# Nanobody design against a BON domain-containing protein

The target is a BON domain-containing protein from Hyphomicrobiales.

Target sequence: MADVNEVERALADAIEKRMLEGAGKLSGVKTVDGVVQVTFLGVTDDAHVFDTLSGALLDLRILLEVQPDLDVKIRRK

Starting nanobody, numbered sequentially along the chain: QVQLVESGGGLVQAGDSLRVSCAGSGFFSSIFAMGWFRQAPGKEREFVASILLYELTNYADSVRGRFTISRDNAESMMYLQMNSLKPEDTAVYYCAARPSFRARVTSEGDYDYWGQGTQVTVSS

Predicted structure:
């Protein structure tokens, strides 16, 4: 069963590989009460941020399937 | 702030096909999961289909193989193609949206935003 810390690290890595310079910046990936909060700073391209996180989640689908009730949400600062 | 409006319902004969649509406003809010539910007269609203991340689909057993959910984010639309319709499919069909991602989204409580519904009636 996948560890939440493993999910956080894998998401951060997958997002950073996909994130275009100037569209915003990944600030962190942190889990609070079963919700993985993916925080972005300075977002100027919401569609890119959505596509980036979607691609990361698809890359990690096997890992996430072992925690099917784990919630993942975007935060913007 | 997602607003959802269903359309495309109607009266059809058993065996016919029908496509219902869900138009969303506020697509700029990130929406990772969308779904279709239905409610027949005198029954509880039940899960029909979900789509996560444009492509990860799930279906209730009663519709699997007959219904296809799809999504067009550029147009802020979601669709439910219903083939081989049966009188048992008669219901008000609702679209629903969840801004956050979750792998299992088969319960009403998993969704934050709901449309008003569109009636589908399948006669014998």
């Amino acid at each position: 069963m996948a560890d939440v810390n493993e999910v956080e690290r894998a998401l951060a890595d997958a997002i950073e590989k996909r994130m275009l310079e100037g569209a915003g910046k990944l600030s962190g990936v942190k889990t609070v009460d079963g919700v993985v909060q993916v925080t972005f700073l300075g977002v100027t391209d919401d569609a890119h941020v959505f596509d980036t996180l979607s691609g990361a989640l698809l890359d990690l689908r096997i890992l996430l399937e072992v925690q099917p009730d784990l919630d993942v949400k975007i935060r913007r600062k | 702030q997602v607003q959802l409006v269903e359309s495309g319902g109607g009266l059809v004969q058993a065996g016919d096909s029908l496509r219902v649509s869900c138009a969303g406003s506020g697509f700029f809010s990130s929406i990772f999961a969308m779904g279709w539910f239905r409610q027949a007269p005198g029954k509880e609203r039940e899960f029909v289909a979900s789509i996560l991340l444009y492509e990860l689909t799930n279906y209730a057993d009663s519709v699997r193989g007959r219904f296809t959910i799809s999504r067009d984010n550029a147009e802020s639309m979601m669709y439910l193609q219903m083939n081989s319709l049966k009188p048992e499919d008669t219901a008000v069909y609702y679209c629903a949206a969840r801004p956050s991602f979750r792998a299992r989204v088969t319960s009403e409580g998993d969704y934050d935003y709901w449309g008003q519904g569109t009636q589908v009636t399948v006669s014998s």

All structures and binding outcomes here are computed predictions, not laboratory measurements.

## Candidate 1: p.Leu53Arg/p.Phe101Val

The starting nanobody is the first incumbent, the design to beat. Its Leu53 in CDR2 rests against target Ser54, Leu57 and Leu58. Its Phe101 in CDR3 contacts target Leu57 and Val72, sharing a backbone hydrogen bond with the latter. What do arginine and valine do here?

Predicted affinity falls sharply, and no reliable binding position emerges. A charge beside leucines and a smaller side chain at 101 could each weaken hydrophobic packing.

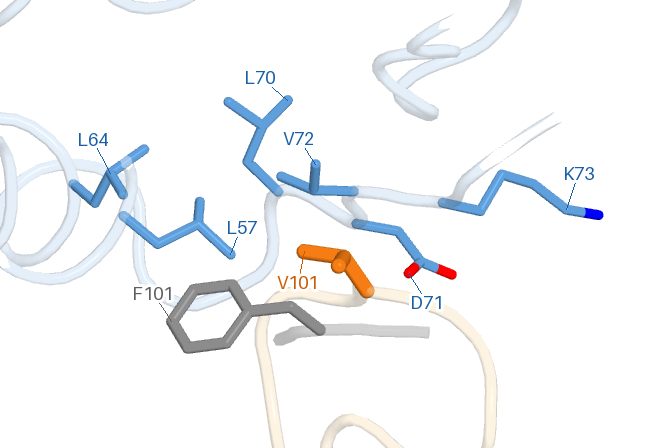
p.Phe101Val, laid onto the earlier pose near target Leu57, Leu64 and Val72, with the old side chain gray, the new one orange and target residues blue. Dashes in these pictures mark polar contacts in a single prediction; some don't hold up in repeat predictions, and the text doesn't count them.

## Candidate 2: p.Leu56Val/p.Ser100Tyr

Binder Leu56 touches target Leu58, while CDR3's Ser100 hydrogen-bonds to target Asp71 and lies against Lys73. How do valine and tyrosine fare?

Predicted binding is greatly reduced, with no dependable pose. Tyrosine may be too bulky beside the target strand, though the shorter valine could contribute.

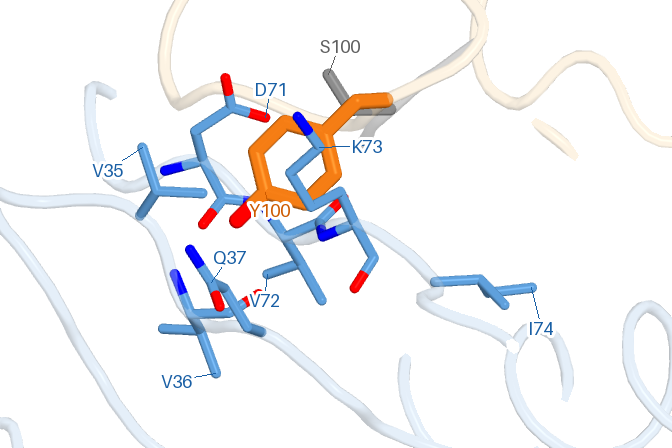
p.Ser100Tyr, laid onto the earlier pose near target Asp71 and Lys73.

## Candidate 3: p.Leu53Ser/p.Arg104Tyr

Binder Leu53 meets the target helix. Arg104 in CDR3 contacts target Pro68, including a backbone hydrogen bond, and forms a salt bridge with Asp69. What follows from serine and tyrosine?

The pair is predicted to be harmful, and the docking becomes uncertain. Serine offers little hydrophobic surface, and tyrosine cannot form a salt bridge; either might matter.

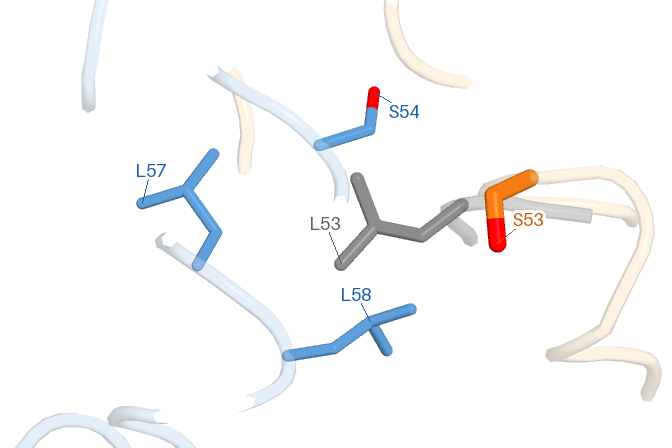
p.Leu53Ser beside target Ser54, Leu57 and Leu58.

## Candidate 4: p.Ser100Asp

Binder Ser100 hydrogen-bonds to target Asp71. What happens with aspartate as the only replacement?

The result is a large predicted loss, without a settled pose. Aspartate probably repels Asp71 and, unlike serine, normally has no side-chain hydrogen to donate to it.

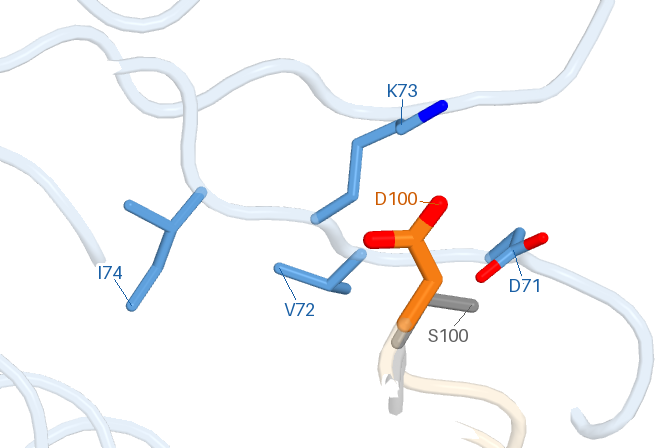
p.Ser100Asp, laid onto the earlier pose near target Asp71 and Lys73.

## Candidate 5: p.Ser100Asn/p.Phe101Ser

Binder Ser100 and Phe101 engage the target strand from Asp71 to Lys73. How does it receive asparagine and serine?

Predicted affinity drops steeply, and the complex cannot be placed reliably. Asparagine can donate a hydrogen bond but may not fit, while serine gives up the ring that met target Leu57.

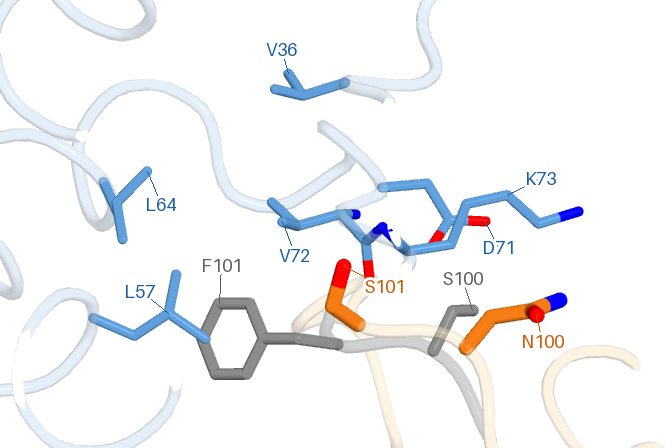
p.Ser100Asn/p.Phe101Ser, laid onto the earlier pose near target Leu57, Asp71 and Val72.

## Candidate 6: p.Ser100Pro

Binder Ser100 bonds to target Asp71, just before Phe101 pairs with the target backbone. What is proline's effect?

It is predicted to diminish binding greatly, leaving no credible pose. Proline lacks the hydroxyl and restricts the backbone, which may also disturb that neighboring pairing.

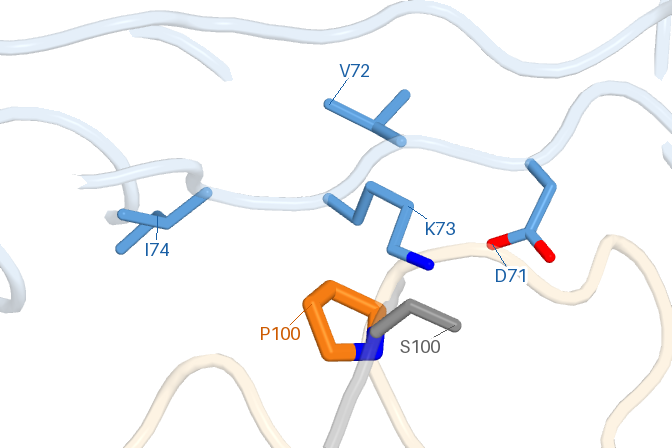
p.Ser100Pro, laid onto the earlier pose near target Asp71 and Val72.

## Candidate 7: p.Ser30Arg/p.Met34Trp/p.Tyr54Gly/p.Arg102Ser

In CDR1, Ser30 grazes target Phe50 and Arg76, and Met34 has no consistent target contact. Binder Tyr54 touches target Phe50 and hydrogen-bonds to Asp51, while Arg102 holds target Asp69 by a salt bridge and a hydrogen bond. How do these four replacements fare?

Predicted binding is far weaker, and the pose is unresolved. Losing a ring and a salt bridge could explain this, as could tryptophan crowding the nanobody's interior.

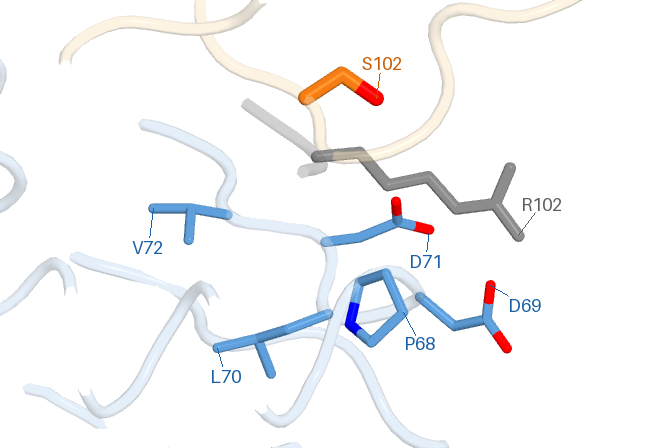
p.Arg102Ser beside target Pro68, Asp69 and Asp71.

## Candidate 8: p.Ser30Asp/p.Phe101Lys

Binder Ser30 only skims the target, whereas Phe101 lies against target Leu57 and Val72. What comes of a charge at each position?

A large predicted loss follows, with no trustworthy docking. Burying lysine among hydrophobic residues is the likelier cost, but it is not tested alone.

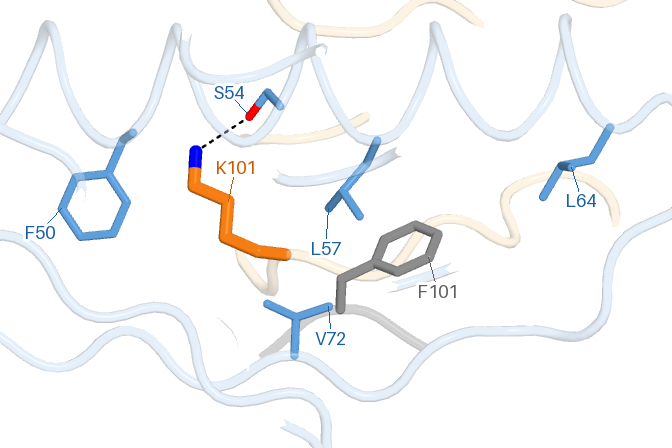
p.Phe101Lys near target Leu57, Leu64 and Val72.

## Candidate 9: p.Ser29Arg/p.Phe32Leu/p.Leu53Val/p.Ala103Met

In CDR1, Ser29 makes no lasting contact, and Phe32 meets target Phe50, Leu53, Leu57 and Ile74. Binder Leu53 rests on the helix, and Ala103 touches target Pro68 and bonds to its backbone. What does this combination do?

Predicted binding is greatly improved, making this the incumbent. Arg29 reaches target Asp46 and Ala47 and makes a backbone hydrogen bond with Arg76. Leu32 contacts target Phe50, Leu53, Lys73 and Ile74, while Val53 retains only Ser54. Met103 keeps the Pro68 bond and adds target Leu64 and Glu65.

Elsewhere, binder Leu56 gains target Arg61, and framework Arg71 and Asn73 gain target Phe50, although Arg102 loses its salt bridge. Wider coverage at both ends of the site plausibly helps, but no single replacement can take the credit.

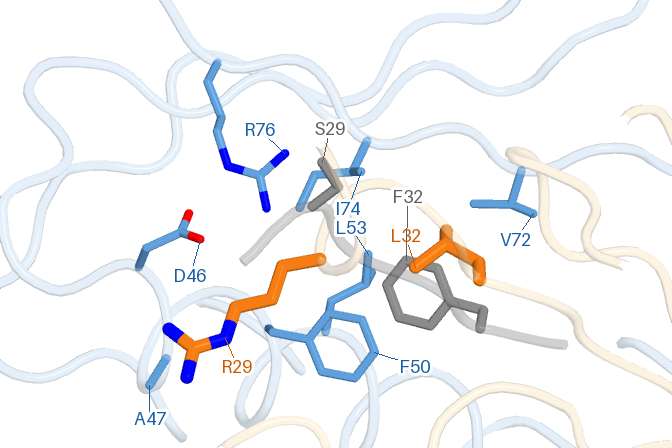
p.Ser29Arg/p.Phe32Leu near target Asp46, Phe50, Ile74 and Arg76.

## Candidate 10: p.Ser100Asp/p.Met103Ala

In the new incumbent, Ser100 still bonds to target Asp71, and Met103 spans target Leu64, Glu65 and Pro68. How do aspartate and a return to alanine compare?

Predicted affinity falls a long way, and no clear pose remains. Alanine has less reach, but the aspartate was already damaging in candidate 4, so methionine's value cannot be read from this.

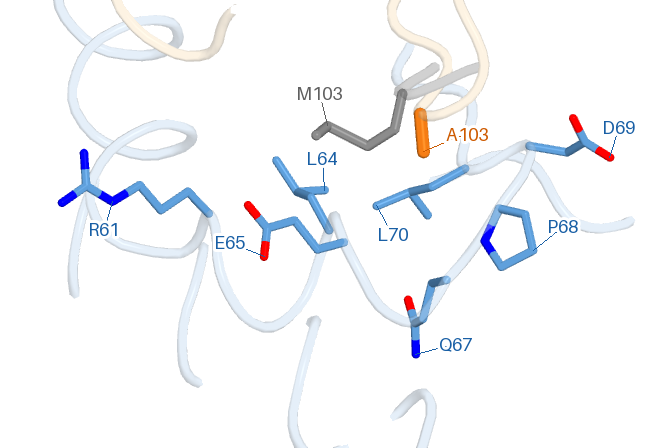
p.Met103Ala near target Leu64, Glu65 and Pro68.

## Candidate 11: p.Ser100Asp

What if binder Ser100, the partner of target Asp71, becomes aspartate while Met103 stays?

This is predicted to be very harmful, again without a reliable pose. The aspartate alone could therefore account for candidate 10, and its cost in two backgrounds supports repulsion from Asp71.

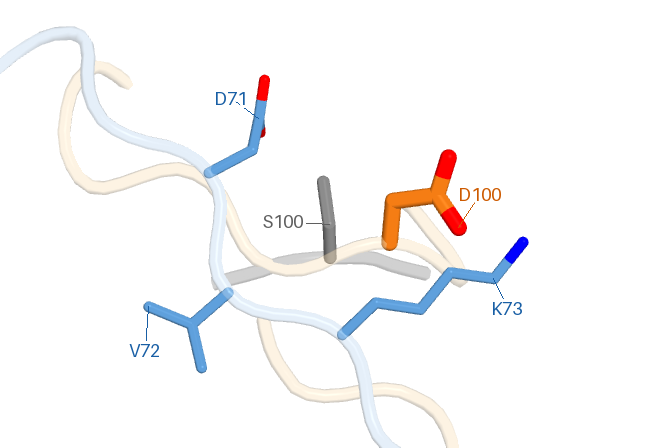
p.Ser100Asp, laid onto the earlier pose beside target Asp71, Val72 and Lys73.

## Candidate 12: p.Ser30Asn/p.Tyr54Glu/p.Leu56Gln/p.Arg104Gln

Binder Ser30 now hydrogen-bonds to target Arg76. Tyr54 meets target Phe50 and Asp51, Leu56 meets Leu58 and Arg61, and Arg104 holds Pro68 and Asp69. How do four polar replacements perform?

Predicted binding is reduced. Asn30 preserves its bond, but Glu54, Gln56 and Gln104 merely brush target Ser54, Arg61 and Pro68, respectively. Binder Ser100 also loses its bond to Asp71. The likely cost is thinner hydrophobic contact together with the missing Arg104 salt bridge.

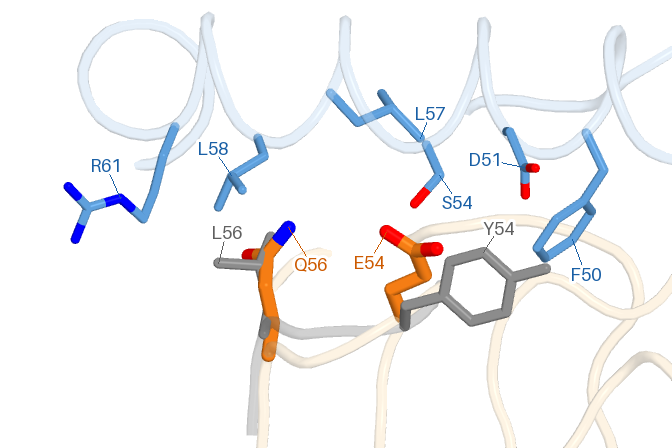
p.Tyr54Glu/p.Leu56Gln near target Phe50, Asp51, Ser54 and Arg61.

## Candidate 13: p.Leu32Ile/p.Arg104Met

Binder Leu32 sits among target Phe50, Leu53, Lys73 and Ile74, and Arg104 pairs with target Asp69. What do isoleucine and methionine change?

They bring a large predicted loss. Ile32 keeps only Ile74, and Met104 has no stable contact. Binder Arg29 and Ser30 lose their bonds to target Arg76, and Met103 loses its bond to Pro68, although Arg102 gains a salt bridge with Asp71. Altered branching at 32 and the missing charge at 104 may loosen both loops.

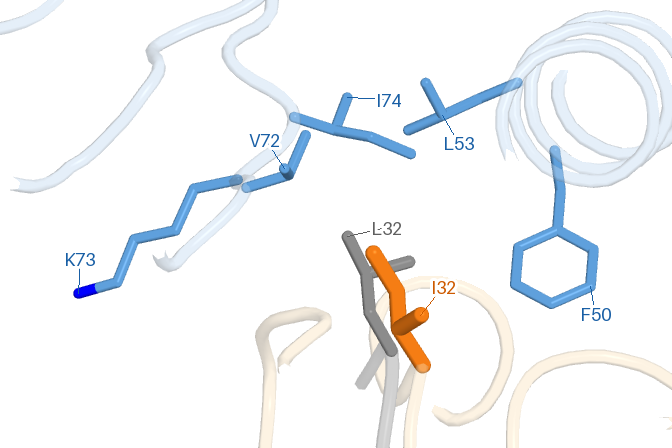
p.Leu32Ile among target Phe50, Leu53, Lys73 and Ile74.

## Candidate 14: p.Arg29Asn/p.Tyr54Leu/p.Arg98Ala/p.Phe101Leu

Binder Arg29 contacts target Asp46, Ala47 and Arg76, and Tyr54 contacts Phe50 and Asp51. In CDR3, Arg98 forms a salt bridge with target Asp71, while Phe101 touches Leu57, Leu64 and Val72. How does this set fare?

Predicted affinity plunges, and the binder's placement is uncertain. Alanine cannot form the salt bridge, and leucine may underfill the space at 101, but the effects cannot be separated.

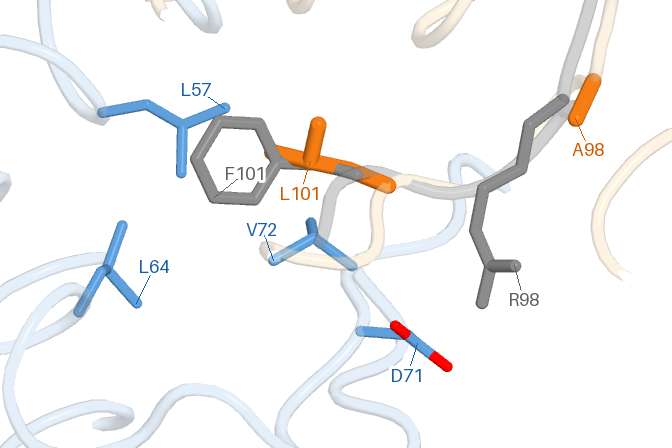
p.Arg98Ala/p.Phe101Leu near target Leu57, Leu64, Asp71 and Val72.

## Candidate 15: p.Leu32Met/p.Tyr54Asn/p.Arg98Leu/p.Phe101Tyr

Binder Leu32 and Tyr54 both touch target Phe50, Arg98 pairs with target Asp71, and Phe101 lies between target helix and strand. What results from replacing all four?

The set is predicted to diminish binding severely, with no convincing pose. The charge at 98 is again absent, and tyrosine's hydroxyl may suit the hydrophobic site poorly. The other two replacements could also contribute.

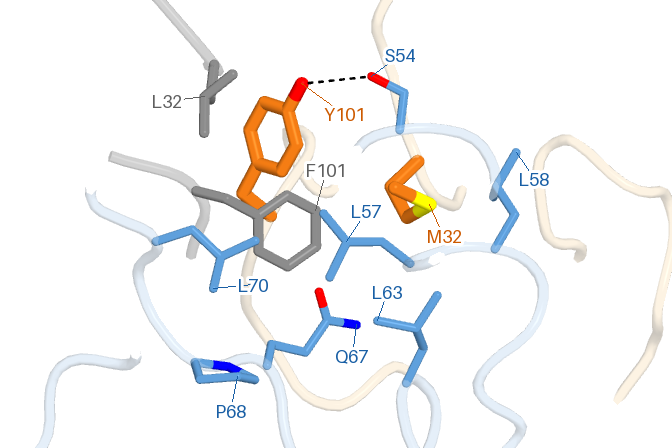
p.Leu32Met/p.Phe101Tyr with target Leu57, Leu58, Pro68 and Leu70.

## Candidate 16: p.Ile31Met/p.Tyr54Gln/p.Leu56Tyr/p.Phe101Arg

Binder Ile31 grazes target Phe50, and Tyr54 and Leu56 lie along the target helix. Phe101 meets target Leu57, Leu64 and Val72. What is the combined effect?

Predicted binding is much reduced, and no pose is well supported. Arginine in the hydrophobic site at 101 is a plausible cause, though it is one of four changes.

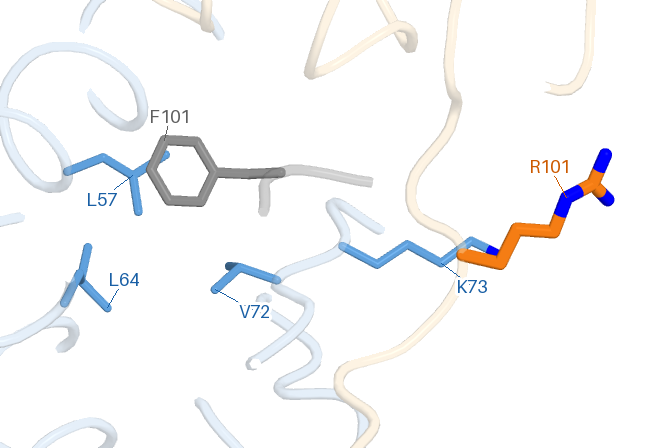
p.Phe101Arg, laid onto the earlier pose near target Leu57, Leu64 and Val72.

## Candidate 17: p.Leu32Ile/p.Arg102Gly

Binder Leu32 lies between target Phe50 and Ile74, and Arg102 rests against target Asp69. How do isoleucine and glycine compare?

The predicted loss is large, and the docking is unreliable. Isoleucine may fit poorly, as suspected in candidate 13, while glycine removes a charge near the acidic loop and may make CDR3 too flexible.

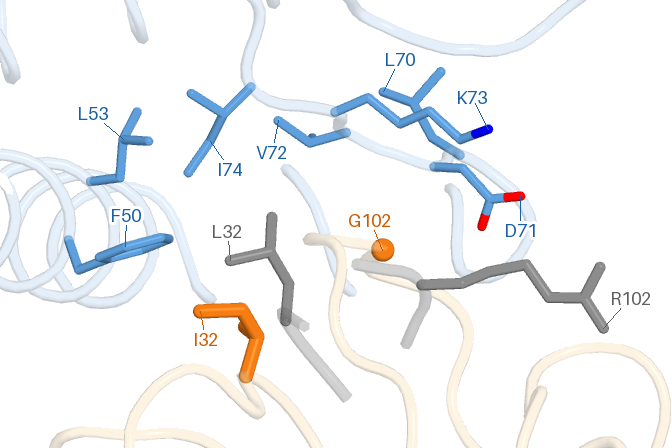
p.Leu32Ile/p.Arg102Gly near target Phe50, Asp71 and Ile74.

## Candidate 18: p.Tyr54Phe/p.Glu55Gly

Binder Tyr54 touches target Phe50 and hydrogen-bonds to Asp51, while Glu55 lies against target Leu58. What do phenylalanine and glycine do?

Predicted affinity rises, and this becomes the incumbent. Phe54 moves to target Leu57, Leu58 and Arg61, and Gly55 makes no regular contact. Binder Arg29 gains target Phe50, while Leu32 loses Ile74, Leu56 loses Leu58 and framework Arg71 loses Phe50. Without its hydroxyl the ring may prefer the leucines, and glycine may give it room to turn, but neither replacement is tested alone.

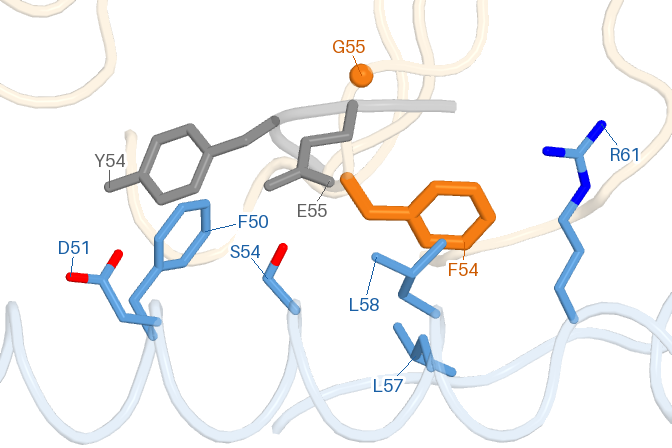
p.Tyr54Phe/p.Glu55Gly near target Asp51, Leu57, Leu58 and Arg61.

## Candidate 19: p.Arg29Leu

Binder Arg29 now contacts target Asp46, Ala47 and Phe50 and makes a backbone hydrogen bond with Arg76. How does leucine fare?

It is predicted to boost binding and is carried forward. Leu29 keeps the three helix contacts but not the hydrogen bond, and binder Leu32 regains target Ile74. This patch seems to reward hydrophobic surface more than positive charge.

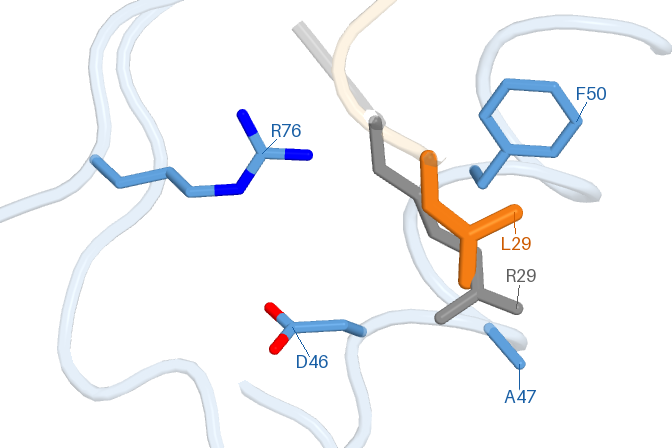
p.Arg29Leu beside target Asp46, Ala47, Phe50 and Arg76.

## The resulting design

Candidate 19 is the best overall, with a confidently modelled interface and far better predicted binding than the start. It carries p.Ser29Leu/p.Phe32Leu/p.Leu53Val/p.Tyr54Phe/p.Glu55Gly/p.Ala103Met.

Final sequence: QVQLVESGGGLVQAGDSLRVSCAGSGFFLSILAMGWFRQAPGKEREFVASILVFGLTNYADSVRGRFTISRDNAESMMYLQMNSLKPEDTAVYYCAARPSFRMRVTSEGDYDYWGQGTQVTVSS

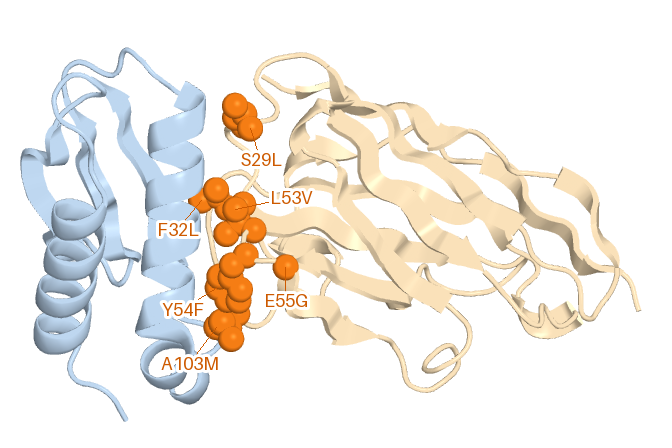
The final complex, with the target pale blue, the binder pale orange and side chains that differ from the start as orange spheres.

## What this target wants from a binder

Along the target helix, the predictions favor hydrophobic side chains. Binder Leu29 covers target Asp46, Ala47 and Phe50, and Leu32 bridges Phe50, Leu53 and Ile74. Val53 meets target Phe50 and Ser54, while Phe54, next to Gly55, covers Leu57 and Leu58. Binder Phe27 and Asn73 add flanking contacts.

Along the target's acidic loop and strand, they favor backbone pairing supported by positive charge. Binder Arg98 forms a salt bridge with target Asp71, and the small Ser100 hydrogen-bonds to it. Arg102 and Arg104 pair with target Asp69. Phe101 and Met103 combine backbone bonds, to Val72 and Pro68 respectively, with hydrophobic contact at target Leu64.

The clearest things to avoid are aspartate and proline at binder position 100, each a large predicted loss alone. The predictions also disfavor replacing Phe101, removing the CDR3 arginines, using isoleucine at 32 and putting arginine or serine at 53, though that evidence comes only from combined replacements.